# Side-chain substitutions in a nanobody against an Escherichia LprI family protein

The starting design was a 113-residue nanobody (VHH), modelled against a helical surface of a lysozyme inhibitor LprI family protein from Escherichia. All structures were predicted, and every change in binding came from a computational assessment of those structures, not from measurement.

Target sequence (possibly a single domain): MQLRAQEQAKYEAEKQIERQAQLQPQKADNLDQSRMAFANADSDLSTVWSKLTPAKKKDLLPSQRQWIKTKDAMCGKVSMQGTDAEVKKMVDCQTQMTLSRIAFLRNQ

Starting nanobody: QVQLQESGGGLVQPGGSLRLSCAASGTISDTNVMGWYRQAPGKERELVASIISADLTFYAESVEGRFTISRDNVKNTLYLQMNSLKPEDTAMYYCRDFTNESWGQGTQVTVSS

Modelled complex:
């Protein structure tokens, strides 16, 4: 009985933590929205790159590689771990850098 | 090509403040990714602060809490507010437009008693 009450209290504490996480689902939903925006921008970048002529790809490849390094150094790598807020900041940075690069490439 | 011109550097005592400005010849809207670098004598140029969007900024750990990057899209000007300056902040400061791949020519900041 006392051991079962301790297990129930732990269960209720874990549920309270989960409810606080859901009271932060605006942050979690915001992170999901941020990840979706990044996935869309990354897909658009791939498409813009794939439509460049072979000559343009050859000319731009060193700049594209340097841009990737700059983006990861500034924003953090997409694989980084952290709190939802830290990850969202990284993902939003990655997205904006990617959208900026798309605009640059479309003018080439 | 966007041209960038920094100003606002100078000599300041430790604990003092300066505000650097970077005037752009073209638009530096919320879509432009901008930043400030610095280079101390004998050291490599390092990123100090960047502004990715109006609400998204990054800072080197050495300046976090003391420096603030901002921009005024009407004036096409990027700012770096530098508070609680230390001798270690002595460097040439450069404005960078990552979107247009442009550099400014730099402004000297010297922190000395």
């Amino acid at each position: 009985m006392q051991l079962r009450a301790q297990e129930q209290a732990k269960y209720e504490a874990e549920k309270q933590i989960e409810r606080q996480a859901q009271l932060q689902p605006q942050k979690a939903d915001n992170l999901d929205q941020s990840r979706m925006a990044f996935a869309n921008a990354d897909s658009d970048l791939s498409t813009v790159w794939s439509k460049l002529t072979p000559a343009k790809k050859k000319d731009l490849l060193p700049s594209q590689r340097q841009w990737i390094k700059t983006k990861d150094a500034m924003c953090g790598k997409v694989s980084m771990q952290g709190t939802d807020a830290e990850v969202k900041k990284m993902v939003d940075c990655q997205t904006q850098m990617t959208l900026s690069r798309i605009a640059f490439l479309r003018n080439q | 090509q966007v041209q960038l011109q920094e100003s606002g550097g100078g000599l300041v005592q430790p604990g003092g403040s300066l505000r650097l400005s970077c005037a752009a010849s073209g638009t530096i809207s919320d879509t432009n990714v901008m930043g400030w670098y610095r280079q101390a004598p004998g050291k490599e140029r390092e990123l100090v602060a960047s502004i990715i969007s109006a609400d998204l900024t990054f800072y080197a750990e050495s300046v976090e809490g003391r420096f603030t990057i901002s921009r005024d899209n009407v004036k096409n000007t990027l700012y770096l507010q530098m508070n609680s300056l230390k001798p270690e902040d002595t460097a040439m400061y450069y404005c960078r437009d990552f979107t247009n791949e442009s550099w400014g020519q730099g402004t000297q900041v010297t922190v000395s008693s």

Residues were numbered sequentially along each chain, not by an antibody scheme. The target's Met74 lay against the nanobody's Val33 (CDR1), Leu47 (framework), Ser50 and Ile52 (CDR2) and Phe98 (CDR3). CDR2 also covered the target's Cys75, Lys89, Asp92, Cys93 and Gln96. In CDR3, Thr99 hydrogen-bonded to target Ser100, and Glu101 formed a salt bridge with target Arg101. All substitutions were made in the nanobody, and each design was compared with its parent, the best design up to that point.

## 1. p.Thr31Ala and p.Ser50Leu

With p.Thr31Ala and p.Ser50Leu, predicted binding was far weaker. Thr31 in CDR1 had only grazed target Ser100, while Ser50 had rested on target Met74. No reliable pose emerged for the variant. Leucine may have crowded a space suited to serine, although the two effects could not be separated.

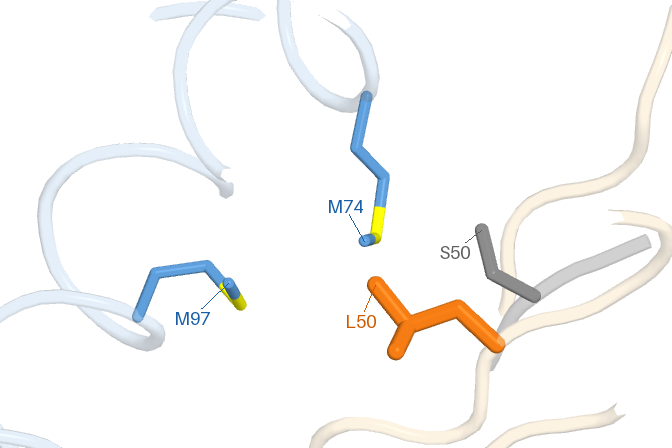
The p.Ser50Leu site near target Met74 and Met97, with the old side chain gray, the new one orange and target residues blue. Here and below, any dashes link polar atoms that lie close in one sampled model; some don't hold up in repeat predictions, and the text doesn't count them.

## 2. p.Ser50Gln and p.Phe58Thr

Combining p.Ser50Gln with p.Phe58Thr was predicted to be very harmful. Glutamine put a longer polar group beside target Met74, and threonine removed the CDR2 ring that had covered target Cys75, Lys89 and Cys93. Either could explain why the complex was no longer modelled with confidence.

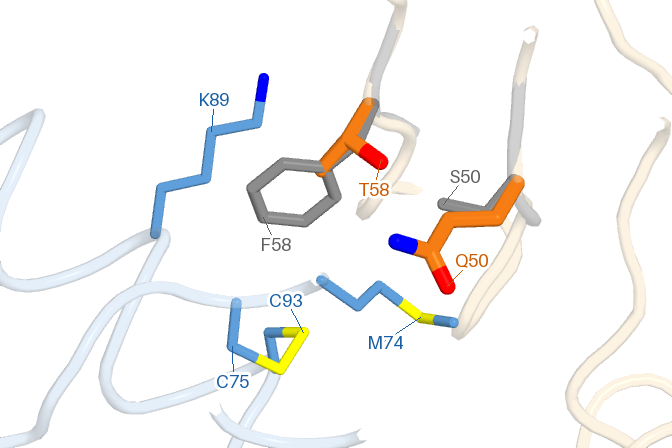
The p.Phe58Thr and p.Ser50Gln variant laid onto the parent's pose, with target Met74, Cys75, Lys89 and Cys93.

## 3. p.Phe58Asp

The p.Phe58Asp design was inferior by the score. Aspartate formed a salt bridge with target Lys89, but the ring's packing on the target cysteines disappeared, and the nanobody's Ile52 lost contact with target Met74. An ion pair, probably weakened by surrounding water, apparently could not repay the lost nonpolar contact.

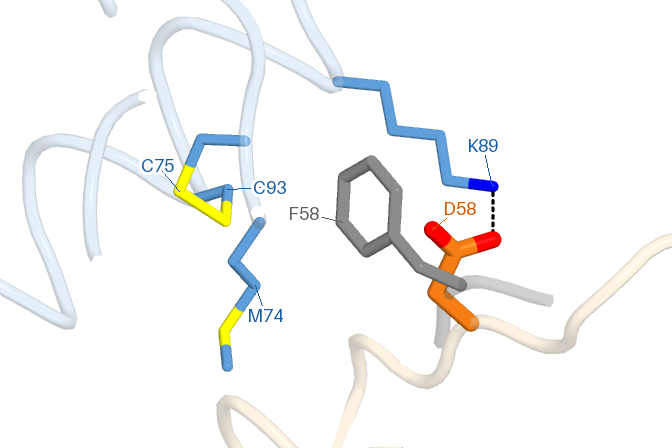
The p.Phe58Asp site with target Met74, Cys75, Lys89 and Cys93.

## 4. p.Val33Met

On its own, p.Val33Met was expected to hurt binding severely. Valine had sat against target Met74 and Met97, whereas the methionine variant had no dependable placement. Both side chains are hydrophobic, so length or shape was the likelier problem.

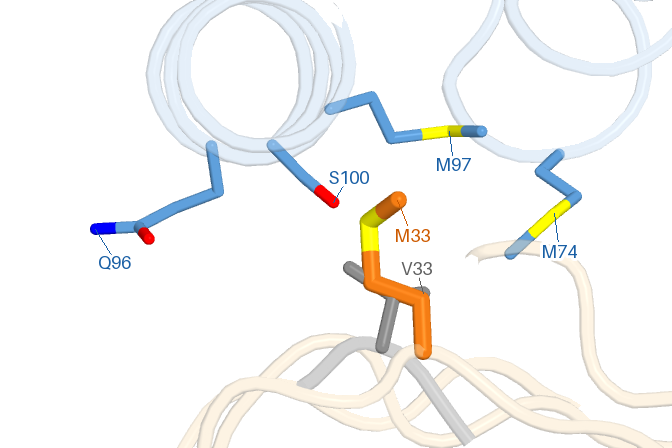
The p.Val33Met site with target Met74, Gln96, Met97 and Ser100.

## 5. p.Ile52Gln and p.Phe58Trp

Predicted binding became much weaker with p.Ile52Gln and p.Phe58Trp, and the pose was uncertain. Ile52 had packed against target Met74, Cys93 and Gln96, a largely nonpolar setting for an amide. Tryptophan may also have been too bulky for the place of Phe58, beside target Cys75, Lys89 and Cys93.

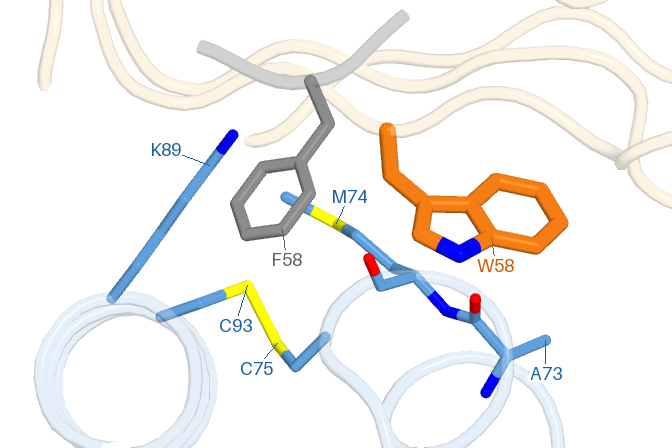
The p.Phe58Trp site with target Ala73, Met74, Cys75, Lys89 and Cys93.

## 6. p.Phe98Gly and p.Glu101Leu

The design carrying p.Phe98Gly and p.Glu101Leu was far inferior by the score. Glycine removed the side chain lying on target Thr70 and Met74, and leucine could not form a salt bridge with target Arg101. No convincing complex was obtained, and this comparison alone could not apportion the loss.

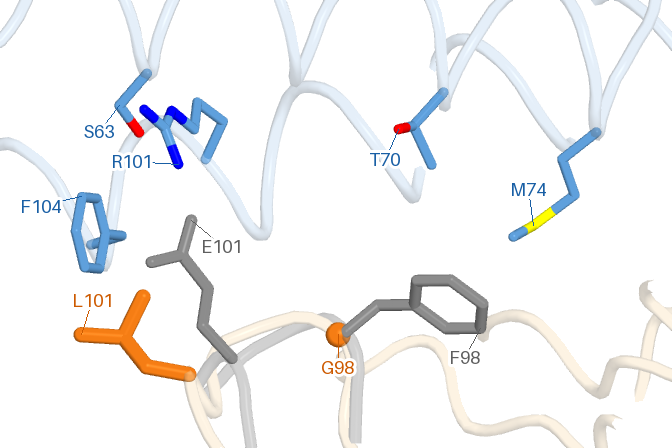
The p.Glu101Leu and p.Phe98Gly variant laid onto the parent's pose, with target Ser63, Thr70, Met74, Arg101 and Phe104.

## 7. p.Phe98Ile

The p.Phe98Ile substitution was predicted to be harmful. Isoleucine kept the contact with target Met74 but lost that with target Thr70. A shorter side chain, branched close to the backbone, probably lacked the reach to span both.

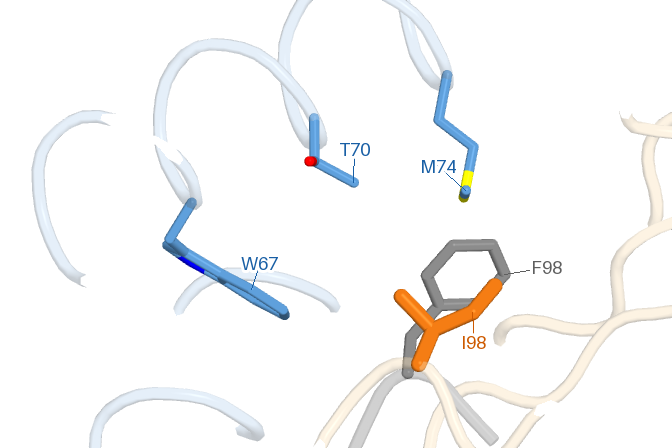
The p.Phe98Ile site with target Trp67, Thr70 and Met74.

## 8. p.Thr99Leu and p.Glu101Lys

Together, p.Thr99Leu and p.Glu101Lys were expected to hurt greatly. Leucine lacked threonine's hydroxyl for hydrogen bonding to target Ser100, while lysine brought a positive charge to where glutamate had paired with target Arg101. The binding mode became unresolved, plausibly through the lost bond, charge repulsion or both.

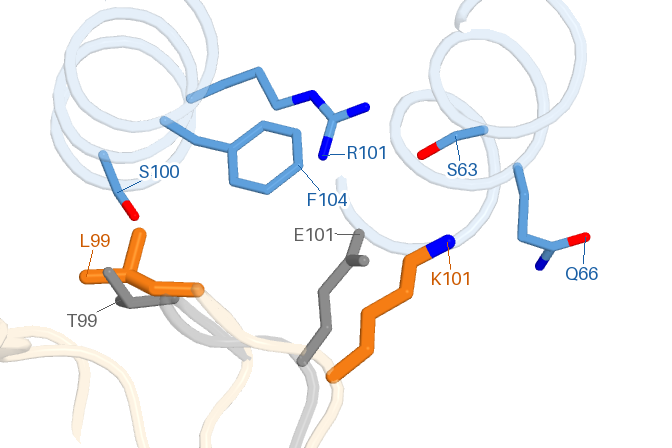
The p.Thr99Leu and p.Glu101Lys variant laid onto the parent's pose, with target Ser63, Gln66, Ser100, Arg101 and Phe104.

## 9. p.Phe98Met and p.Glu101Leu

With p.Phe98Met and p.Glu101Leu, predicted binding was stronger, and this design became the parent. Met98 retained the packing on target Thr70 and Met74. Leu101 gave up glutamate's contacts with target Arg101 and Phe104, settling instead against target Ser63, Gln66, Trp67 and Thr70. The nanobody's Thr31 gained a backbone hydrogen bond to target Ser100, while its Thr99 gained packing on that serine and a backbone hydrogen bond to target Arg101.

The salt bridge was therefore dispensable in this setting. Because design 6 also carried Leu101, its poor result now pointed to glycine at position 98.

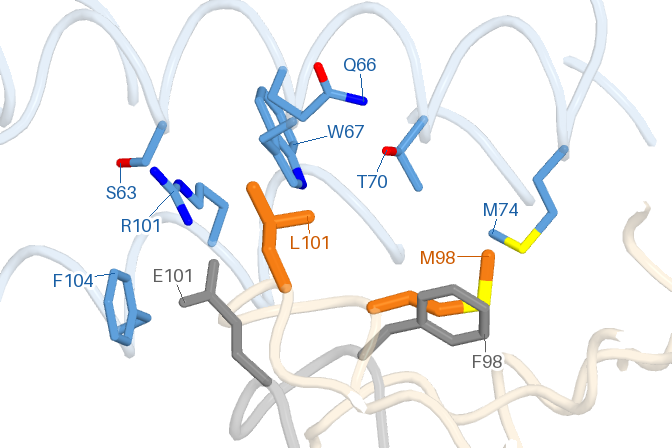
The p.Glu101Leu and p.Phe98Met sites with target Ser63, Gln66, Trp67, Thr70, Met74, Arg101 and Phe104.

## 10. p.Met98Phe

Restoring the ring through p.Met98Phe gave a design inferior by the score. Phenylalanine touched target Met97 as well as Thr70 and Met74, so the contacts did not explain the decline. The reversal did isolate a preference for Met98 alongside Leu101, perhaps because a flexible chain fitted more comfortably.

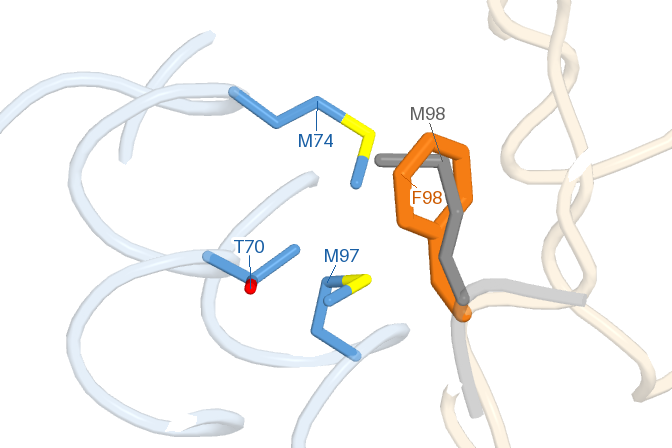
The p.Met98Phe site with target Thr70, Met74 and Met97.

## 11. p.Arg96Ser

The single substitution p.Arg96Ser was predicted to be highly harmful. Arg96, at the base of CDR3, had hydrogen-bonded to target Thr70, and without it the nanobody could not be placed reliably. Serine was probably too short to make that bond, and arginine may also have supported the loop.

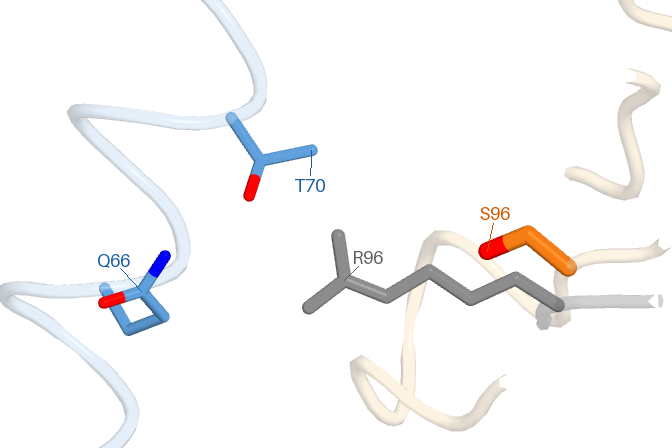
The p.Arg96Ser site with target Gln66 and Thr70.

## 12. p.Ser50Glu and p.Leu101Pro

Introducing p.Ser50Glu and p.Leu101Pro left predicted binding far weaker, with no trustworthy pose. Glutamate placed a charge beside the nonpolar target Met74. Proline, which restricts the backbone, may have distorted CDR3 where leucine had lain along target Ser63, Gln66, Trp67 and Thr70.

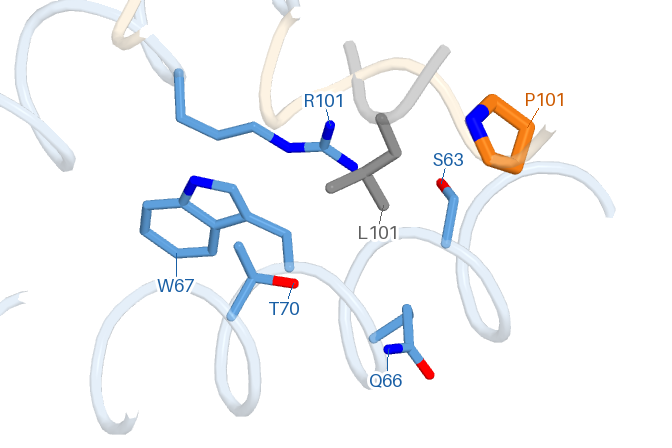
The p.Leu101Pro substitution laid onto the parent's pose, with target Ser63, Gln66, Trp67, Thr70 and Arg101.

## 13. p.Ser50Asn and p.Leu101Phe

The p.Ser50Asn and p.Leu101Phe design proved much inferior by the score, and its orientation was uncertain. Even asparagine might have been too large next to target Met74, or a rigid ring might have fitted poorly in leucine's place near target Gln66 and Trp67.

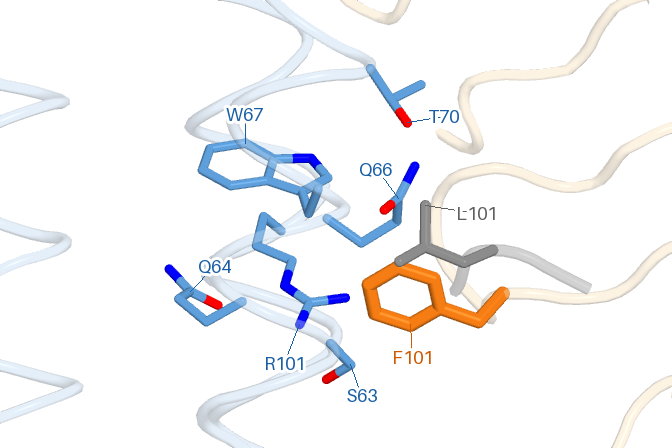
The p.Leu101Phe substitution laid onto the parent's pose, with target Ser63, Gln64, Gln66, Trp67, Thr70 and Arg101.

## 14. p.Val33Glu and p.Thr99His

The pair p.Val33Glu and p.Thr99His was expected to hurt substantially. Glutamate added length and charge where valine had met target Met74 and Met97. Histidine replaced a compact threonine that had hydrogen-bonded to target Ser100 and, through the backbone, target Arg101. Either mismatch could account for the absence of a well-defined complex.

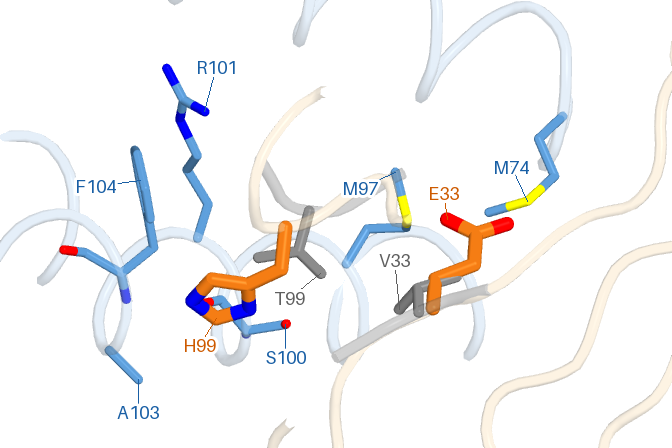
The p.Thr99His and p.Val33Glu variant laid onto the parent's pose, with target Met74, Met97, Ser100, Arg101, Ala103 and Phe104.

## 15. p.Phe58Met and p.Leu101Met

The pair p.Phe58Met and p.Leu101Met was predicted to be helpful, and both were carried forward. Met58 preserved the parent's packing on target Lys89 and Cys93. Met101 kept target Gln66 and Trp67 but released Ser63 and Thr70. Elsewhere, the nanobody's Thr99 reached target Phe104, its Val33 and Ser50 no longer packed on target Met74, and its Leu56 left target Lys89. Flexible side chains may have allowed better seating, but the contacts offered no clear explanation, and neither substitution could be credited alone.

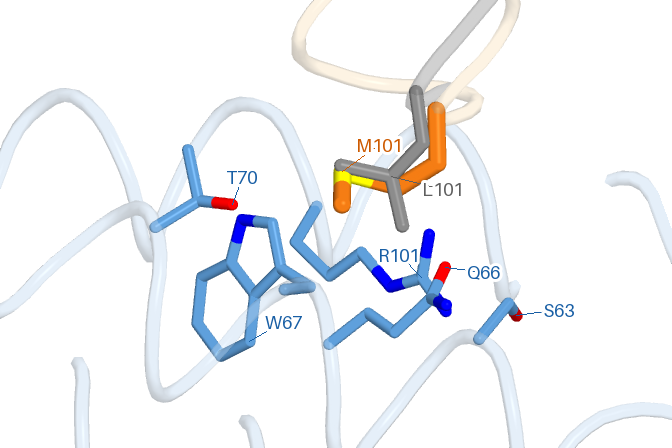
The p.Leu101Met site with target Ser63, Gln66, Trp67, Thr70 and Arg101.

## 16. p.Leu56Ile

Predicted binding was weaker after p.Leu56Ile. Leucine in CDR2 had touched target Cys93, whereas isoleucine made no persistent contact, and the nanobody's Met58 lost target Lys89. As the two residues are isomers, the position of the branch probably mattered more than hydrophobicity.

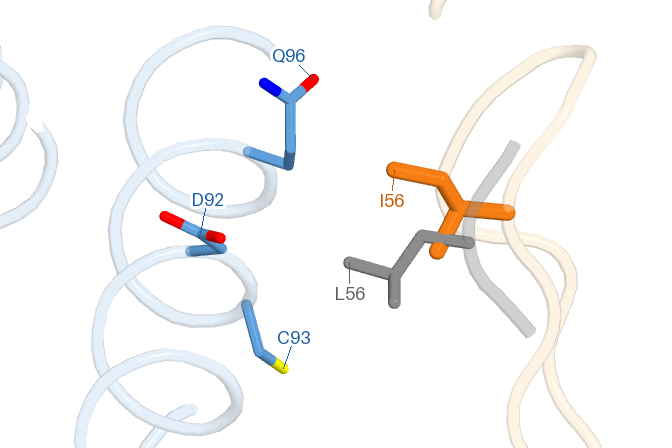
The p.Leu56Ile site with target Asp92, Cys93 and Gln96.

## 17. p.Thr31Gln and p.Ser50Leu

Pairing p.Thr31Gln with p.Ser50Leu was predicted to be very harmful and yielded no credible pose. Thr31 had made a backbone hydrogen bond to target Ser100, and Ser50 had only brushed target Met74. Every design that enlarged Ser50 had now fared badly, suggesting limited room, although each also carried a second substitution.

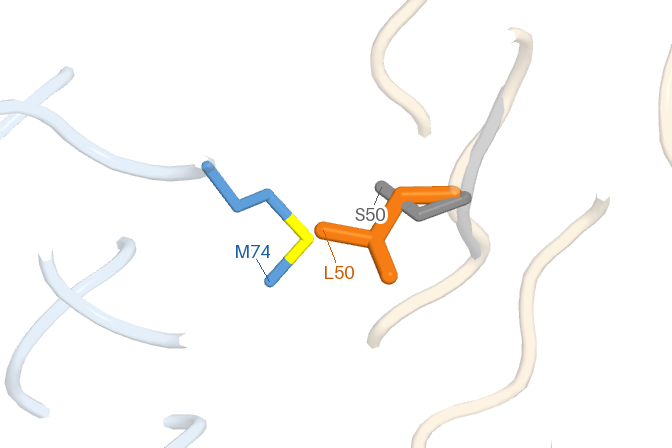
The p.Ser50Leu substitution laid onto the parent's pose, with target Met74.

## 18. p.Ile52Leu

The p.Ile52Leu design was superior by the score and was retained. Leucine met the same target residues as isoleucine, Met74, Cys93 and Gln96, while the nanobody's Leu56 lost target Cys93 and its Met58 lost target Lys89. These contacts did not account for the gain, though moving the branch outward may have improved the local fit.

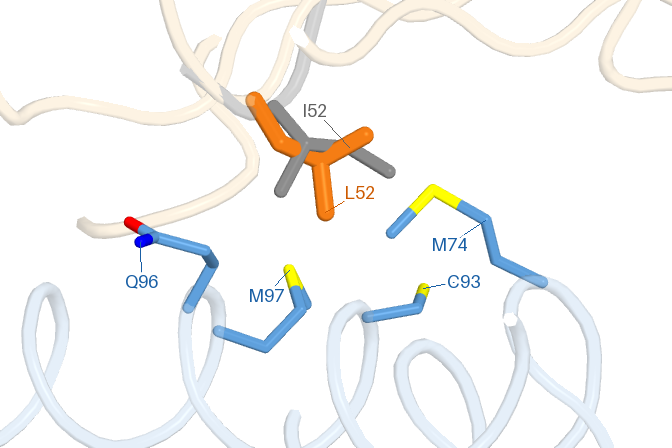
The p.Ile52Leu site with target Met74, Cys93, Gln96 and Met97.

## The final design and the target's preferences

Design 18 was the best overall, with a confidently modelled interface and predicted binding far stronger than at the start. Its net substitutions were p.Ile52Leu, p.Phe58Met, p.Phe98Met and p.Glu101Met.

Final nanobody: QVQLQESGGGLVQPGGSLRLSCAASGTISDTNVMGWYRQAPGKERELVASILSADLTMYAESVEGRFTISRDNVKNTLYLQMNSLKPEDTAMYYCRDMTNMSWGQGTQVTVSS

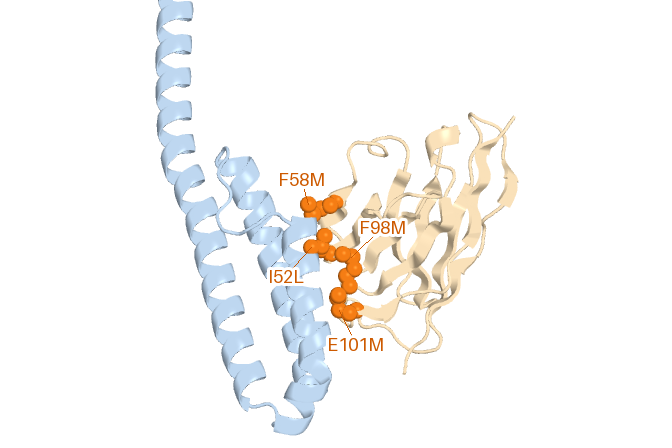
The whole final complex, with the target pale blue, the nanobody pale orange and side chains differing from the start as orange spheres.

The predictions favored nonaromatic, hydrophobic side chains around target Met74, which ended up contacted by the nanobody's Leu47, Leu52, Met58 and Met98. Leu52 and Met58 also covered target Cys93. Shape mattered: leucine was preferred to isoleucine at nanobody positions 52 and 56, methionine to phenylalanine at 98, and valine to methionine at 33, beside target Met97. At nanobody position 101, the favored designs placed leucine or methionine against target Gln66 and Trp67.

Among polar contacts, the predictions favored keeping the nanobody's Arg96 bonded to target Thr70. Less certainly, because these positions were changed only in pairs, they favored keeping its Thr31 and Thr99 against target Ser100 and a small residue at position 50. They argued against lengthening Val33, shortening the side chain at 96 or 98, and trading hydrophobic packing at 58 for a salt bridge.